# Side-chain choices in a nanobody against a Longimonas thioesterase

The starting design was a 112-residue nanobody (VHH), modelled against a thioesterase from Longimonas with CDR2 and CDR3 supplying most of the contacts. All structures and outcomes described here were computed, and none was measured.

Target sequence: MPRTRIAIPDDAAVMHTATLPVRWGDMDAFRHVNNTKFFRYFEQTRVEWLRTLPGASMEGEVGPVVAHTACAFKQPLRHPATVRVELLSGVPGRSSIETYYRITTEAAPDTVVARGSASIVWIDFATGRPVALPDAMREALPA

Starting nanobody: EVQLVESGGGLVQAGGSLRLSCVASGIDIGKSVMAWYRQPPGNERDWVATIVKKYTNLADSVKGRFTVSRDNAKNTLYLQMNSLEPEDTATYYCWDKWKGIWGQGTLVTVSS

Computed backbone of the complex, before any changes:
């Protein structure tokens, strides 16, 4: 099986940790969590993180979109389980945040189940063009 | 070493007010990202408020009732809690994002 590597930068720091139950319906016919559900675990963690940030309104004319996302699957995951999802990030770009994800379970916190990445870009929804991150948000991110 | 020490918790009737304090040592809270979290009995820790420089943010469940602030001269973070409800019953923790450290927590109990 080819290895897909998601390199988390050495200077990335943990920004948020979410604890999420694996639902029975997350599994597919092979009785393991379907690969697509890992992206939902990333999304939930990201949304929880963003709402804690000053200036990260989700109701305005500007907001985040995912430009790229990837997942490297390390271990099968089955219901029942509770996942811990760590979201990491480093110094943001002008209009973008690179996020990285590390998934373990409560039952096996030292065993990585999956790693992920997502590039988040702030855009003006009317124009579709990138905009600078809000100043308040930058103050709460790595410098 | 870096330490965060919360105080000000206690028993209060619904509708009442409390002010929590978090005294920091070993860091300059004025240059850090500070937050309050709470852990209701039998539940996970929930985010309450963030403060960095002049910017603040509060969870929807406490907006309009709670205020986060700090006194840089005393190196102390505050959480002013007004119009308290029984659902606010929790152990409240202060947190320093850059050091990844927590205080010991202070218990707030709101009676009906």
């Amino acid at each position: 099986m080819p290895r897909t590597r998601i390199a988390i930068p050495d200077d990335a720091a943990v920004m948020h940790t979410a604890t999420l139950p694996v639902r029975w319906g997350d599994m597919d016919a092979f009785r393991h969590v379907n690969n697509t559900k890992f992206f939902r675990y990333f999304e939930q963690t990201r949304v929880e993180w963003l709402r804690t940030l000053p200036g990260a309104s989700m109701e305005g004319e500007v907001g985040p979109v995912v430009a790229h996302t990837a997942c490297a699957f390390k271990q099968p995951l089955r219901h029942p389980a509770t996942v811990r999802v760590e979201l990491l990030s480093g110094v943001p770009g002008r209009s973008s945040i690179e996020t990285y994800y590390r998934i373990t379970t409560e039952a096996a916190p030292d065993t990585v189940v999956a790693r992920g990445s997502a590039s988040i870009v702030w855009i003006d929804f009317a124009t579709g063009r990138p905009v600078a991150l809000p100043d308040a948000m930058r103050e709460a991110l790595p410098a | 070493e870096v330490q965060l020490v919360e105080s000000g918790g206690g028993l209060v009737q619904a509708g009442g007010s409390l002010r929590l304090s978090c005294v920091a040592s070993g860091i300059d809270i004025g240059k850090s990202v500070m937050a309050w979290y709470r852990q209701p009995p039998g539940n996970e820790r929930d985010w309450v408020a963030t403060i960095v420089k002049k910017y603040t943010n509060l969870a929807d469940s406490v907006k309009g009732r709670f205020t986060v602030s700090r006194d840089n001269a005393k190196n102390t973070l505050y959480l002013q809690m007004n119009s308290l409800e029984p659902e606010d019953t929790a152990t409240y923790y202060c947190w320093d994002k850059w050091k990844g450290i927590w205080g010991q927590g202070t218990l707030v109990t709101v009676s009906s």

Numbering is sequential along each chain, with no antibody scheme applied.

On one side of the site, binder W47 rested against target R51 and T52, while binder T50 and N57 hydrogen-bonded to the target backbone from R51 to L53. Binder V52, K53 and Y55 gathered around E139 on a target helix, with K53 forming a salt bridge. Binder V33 touched target A140, and in CDR3, K97 and W98 together reached target M15 and the stretch from A140 to P142.

Each mutant was built on the current lead, meaning the best design up to that point, and compared with it.

## 1. G30D/K97M

Binder G30 in CDR1 had no lasting contact with the target. K97 in CDR3 lay against target M15 and hydrogen-bonded to the backbone of A140. With both substitutions, the modelled interface improved, and this mutant became the current lead.

M97 gave up the hydrogen bond but touched target M15 and L53, while binder V52 gained contacts with target P54 and A140. D30 found no steady partner. An uncharged, flexible methionine plausibly suited this hydrophobic patch better than lysine, although the paired change left the credit unassigned.

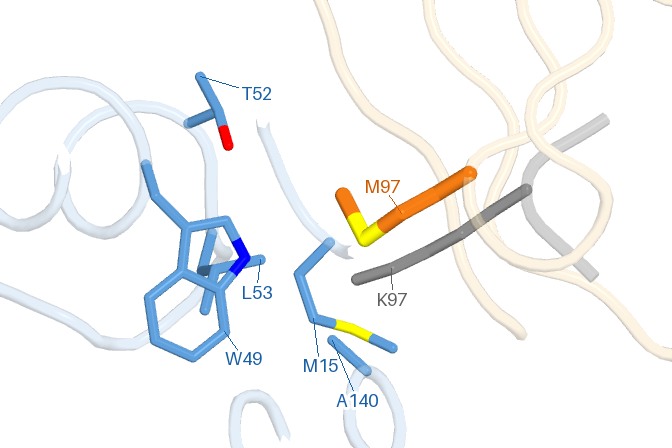
K97M is shown near target M15, W49, T52, L53 and A140, with the old side chain gray, the new one orange and target residues blue. Here and below, any dashes link polar atoms that lie close in one sampled model; some don't hold up in repeat predictions, and the text doesn't count them.

## 2. V52G

In the current lead, V52 of CDR2 sat against target P54, E139 and A140. Removing its side chain made the modelled interaction much weaker, so valine stayed.

The mutant could not be placed on the target with confidence. Valine probably filled a small space between the target's loop and helix, which glycine would leave empty while also making CDR2 more flexible.

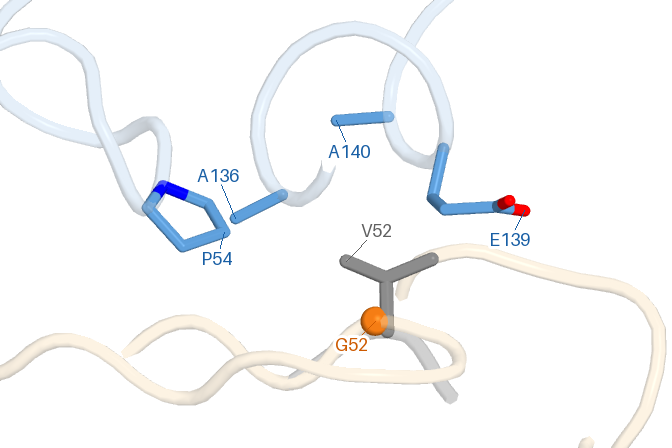
V52G is laid onto the earlier design's pose beside target P54, A136, E139 and A140.

## 3. V52Q

The same binder valine, touching target P54, E139 and A140, was next exchanged for glutamine. The modelled interface deteriorated sharply, and the substitution was dropped.

No reliable pose emerged. Glutamine is longer and ends in an amide that needs hydrogen-bond partners, so it may have been a poor match for a space suited to a compact, nonpolar group.

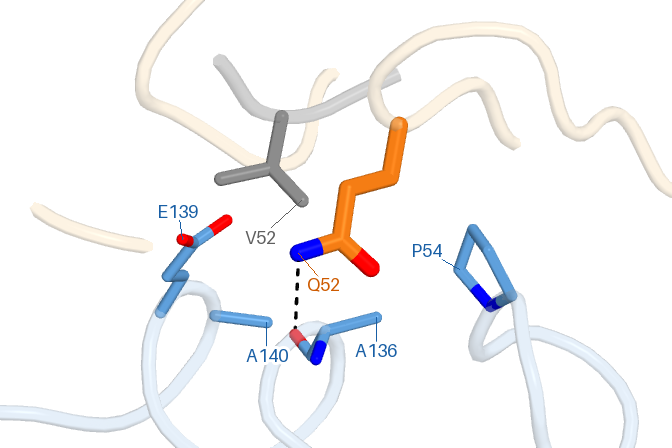
V52Q is shown with target P54, A136, E139 and A140.

## 4. N57D/M97Q

Binder N57 in CDR2 hydrogen-bonded to the backbone of target R51, T52 and L53 and touched L53 and P54. Binder M97 contacted target M15 and L53. Together, the substitutions left the modelled interaction far weaker, and neither was kept.

The pose was too uncertain to read. Aspartate lacks asparagine's side-chain hydrogen-bond donor, and glutamine would bring a polar group to a hydrophobic patch. Either change, or both, could have been responsible.

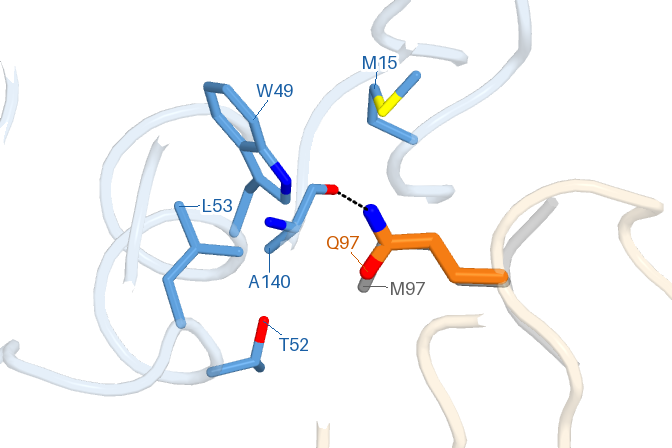
M97Q is shown with target M15, W49, T52, L53 and A140.

## 5. T56L/W98T

T56 in CDR2 only grazed target P54, whereas W98 in CDR3 lay across target M15, A140 and L141. A large deterioration of the modelled interface followed, leaving the current lead in place.

Neither new residue held a target contact, and binder V52 lost touch with target P54. Losing the broad indole ring seemed the likelier cause, but this mutant did not separate the two substitutions.

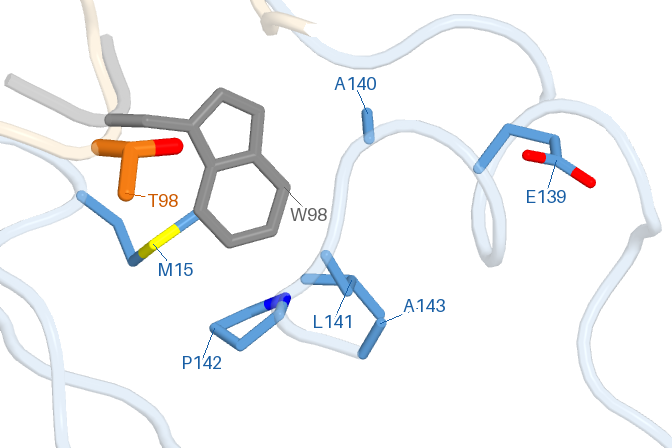
W98T is shown with target M15 and the stretch from E139 to A143.

## 6. G100Q

Binder G100 in CDR3 had made no consistent contact with the target. With glutamine there, the modelled interaction got stronger, and the substitution was carried forward.

Q100 rested against target V14 and hydrogen-bonded to its backbone. Elsewhere, framework D46 gained a salt bridge to target R51. Glutamine apparently had the reach and the polar tip to give CDR3 an extra anchor on the target's strand.

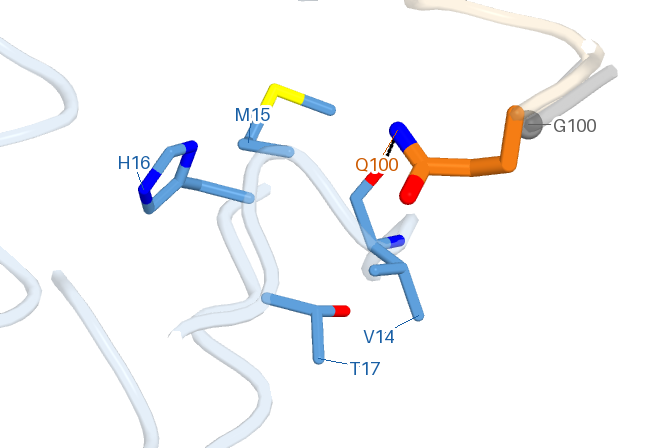
G100Q is shown beside target V14, M15, H16 and T17.

## 7. T56W

Binder T56, which just brushed target P54, was replaced by tryptophan. The modelled interface held about level, and the current lead kept its threonine.

Despite its size, W56 also only skimmed P54, suggesting that this position had little access to the target. Binder N57 lost its hydrogen bonds to target T52 and L53 and its packing against L53. The contacts did not explain why those losses cost so little.

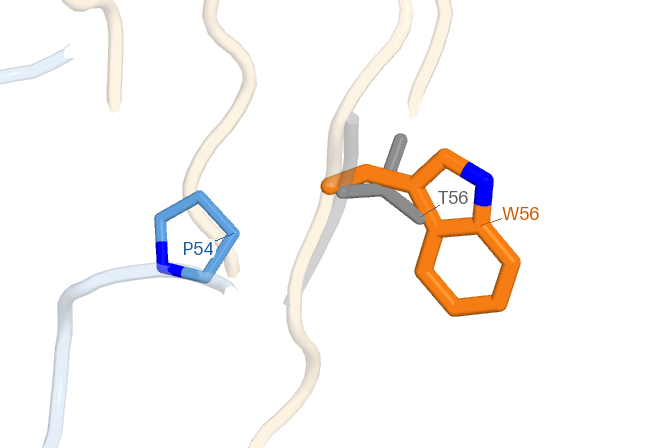
T56W is shown next to target P54.

## 8. V52L

Leucine added one carbon to binder V52, which was nestled against target P54, E139 and A140. The modelled interaction became much weaker, and the mutant was set aside.

L52 kept E139 and A140 but lost P54, and binder Y55 lost target D135 and E139. A salt bridge from binder K53 to E139 did not compensate. Taken with glycine and glutamine, this suggested that the position needed valine's size and shape as well as its hydrophobicity.

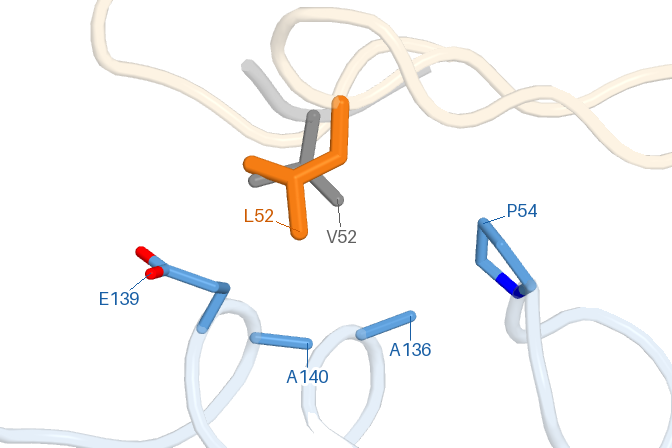
V52L is shown among target P54, A136, E139 and A140.

## 9. K99R

K99 in CDR3 had no steady partner on the target, and arginine preserved its positive charge. The modelled interface improved, making this mutant the current lead.

R99 had no steady partner either. However, binder M97 now packed against target W49 and regained L53, a contact that had lapsed, while binder N57 added packing against target T52. Arginine may have shifted how CDR3 sat, but no direct contact accounted for the gain.

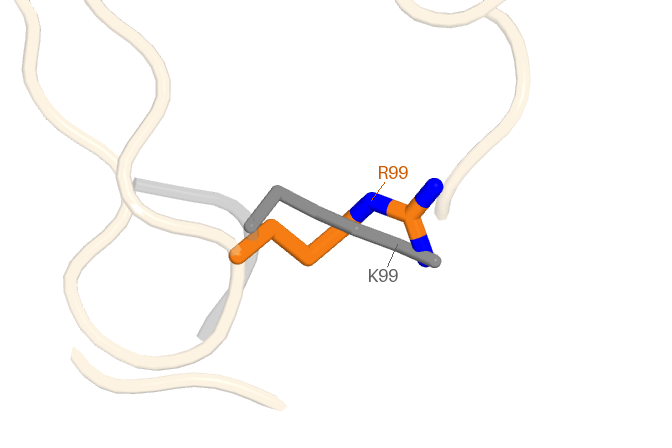
K99R is shown with no target residue near enough to be drawn.

## 10. M97I

Binder M97, by now in contact with target M15, W49 and L53, was changed to isoleucine. This made the modelled interaction far weaker, and methionine was retained.

I97 scarcely reached target V14 and M15. Binder V52 lost target P54, N57 lost its packing on T52, and W98 lost a hydrogen bond to the A140 backbone. Isoleucine is hydrophobic too, but it is shorter and branches near the backbone, so it probably could not extend into the patch.

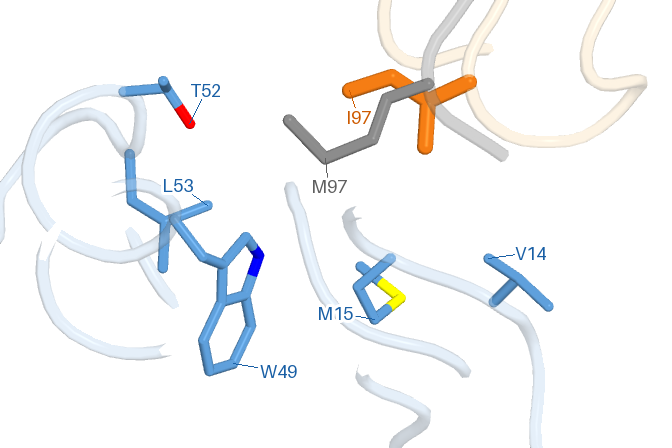
M97I is shown with target V14, M15, W49, T52 and L53.

## 11. Y55V

Y55 in CDR2 spanned target P54, D135, A136 and E139. With valine in its place, the modelled interface deteriorated severely, and the current lead stood.

There was no trustworthy pose to inspect. The tyrosine ring had bridged the target's loop and helix, a distance that valine was probably too small to cover.

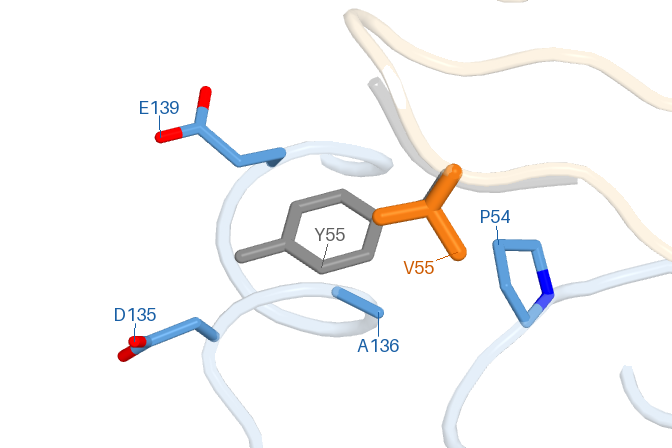
Y55V is laid onto the earlier design's pose near target P54, D135, A136 and E139.

## 12. M97K/Q100G

This mutant returned two CDR3 positions to their starting residues. M97 had touched target M15, W49 and L53, while Q100 lay on target V14 and now hydrogen-bonded to the M15 backbone. The modelled interaction got much weaker, and both reversions were discarded.

K97 touched M15 and recovered its bond to the A140 backbone, but G100 held no contact. Binder K53 regained its salt bridge, while D46 lost its own, V52 lost target P54, and N57 lost its bond to target T52. The result agreed with mutants 1 and 6, without showing how the loss was shared.

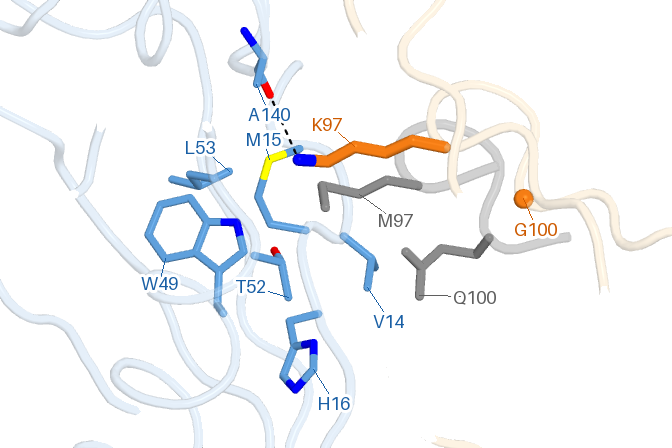
M97K/Q100G is shown with target V14, M15, H16, W49, T52, L53 and A140.

## 13. Q100V

Here binder Q100 alone was replaced, removing the residue that met target V14 and the M15 backbone. The modelled interface deteriorated greatly, so glutamine remained.

V100 made no lasting contact. The salt bridge from binder D46 to target R51 disappeared, as did the packing of binder N57 on target T52 and binder M97 on target W49. Like glycine, valine presumably lacked the length and the amide needed to engage the strand.

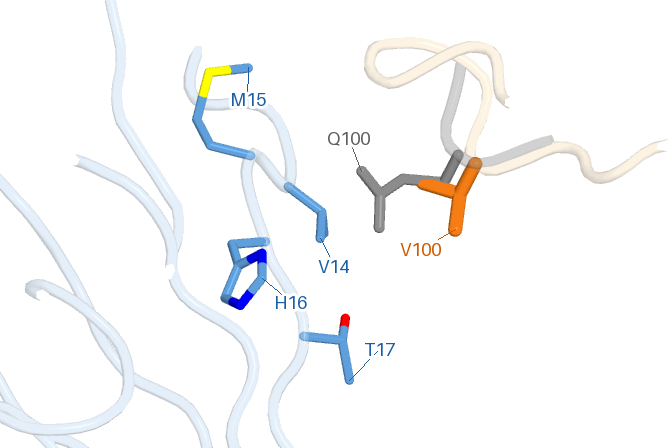
Q100V is shown beside target V14, M15, H16 and T17.

## 14. W98E

Binder W98 covered target M15, A140, L141 and P142 and hydrogen-bonded to the A140 backbone. Glutamate gave a far weaker modelled interaction and was not adopted.

E98 held no target contact, and the same D46, N57 and M97 contacts were lost as with Q100V, although the K53 salt bridge returned. A smaller, charged side chain likely could not replace a broad ring on this nonpolar surface. Threonine had likewise failed to engage it in mutant 5.

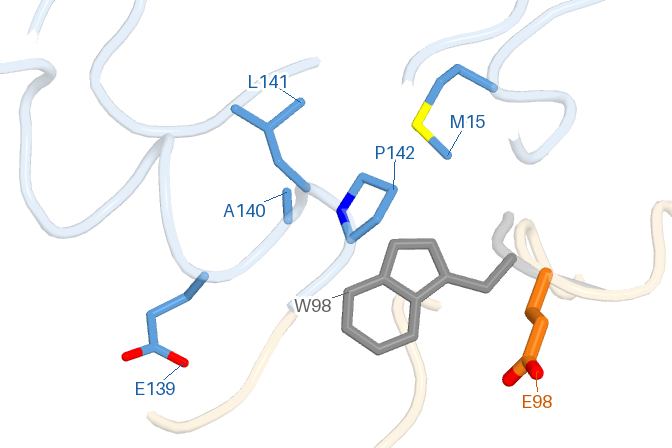
W98E is shown with target M15, E139, A140, L141 and P142.

## 15. N57Y

Binder N57 hydrogen-bonded to the backbone of target R51, T52 and L53 and fitted against T52, L53 and P54. On substitution with tyrosine, the modelled interface deteriorated steeply, and the current lead was unchanged.

The mutant's placement was uncertain. A bulky ring probably could not reproduce the close fit of a small amide against the backbone. A need for that amide would also fit the aspartate result, though that mutant carried a second substitution.

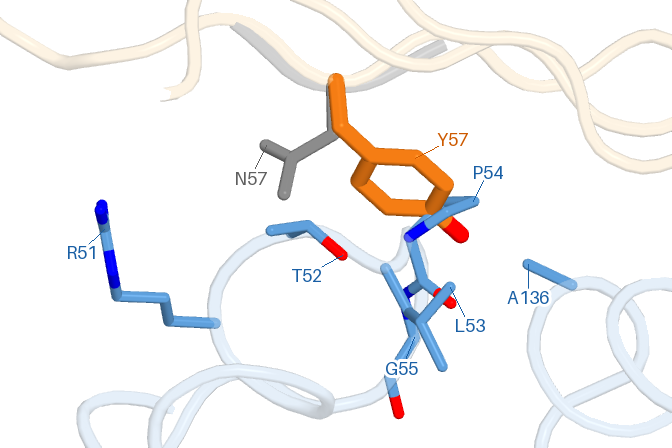
N57Y is laid onto the earlier design's pose beside target R51 to G55 and A136.

## The final design and what the predictions favored

The best design was mutant 9, carrying G30D/K97M/K99R/G100Q. Its modelled interaction was far stronger than that of the starting nanobody, and its interface was predicted with confidence.

Final nanobody: EVQLVESGGGLVQAGGSLRLSCVASGIDIDKSVMAWYRQPPGNERDWVATIVKKYTNLADSVKGRFTVSRDNAKNTLYLQMNSLEPEDTATYYCWDMWRQIWGQGTLVTVSS

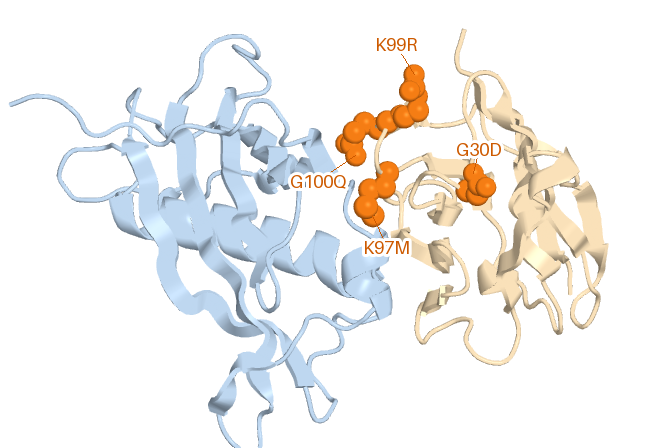
The whole final complex is shown with the target pale blue, the binder pale orange and the side chains that differ from the start as orange spheres.

In CDR2, the predictions favored a compact valine at 52, a broad tyrosine ring at 55 and a small asparagine amide at 57. In CDR3, they favored a flexible, hydrophobic methionine at 97 for target M15, W49 and L53, tryptophan at 98 for the surface around target A140, and glutamine at 100 for the strand at target V14 and M15.

Arginine at binder position 99 seemed to help indirectly, position 56 tolerated tryptophan, and D30 was never tested alone. Binder V33, D46, W47, T50 and K53 also contacted the target but were not varied.

The predictions argued against shrinking the aromatics at 55 and 98, adding bulk at 57 or shortening the side chain at 100. They also disfavored seemingly mild hydrophobic swaps at 52 and 97, and a regained salt bridge to target E139 never made up for the close packing that was lost.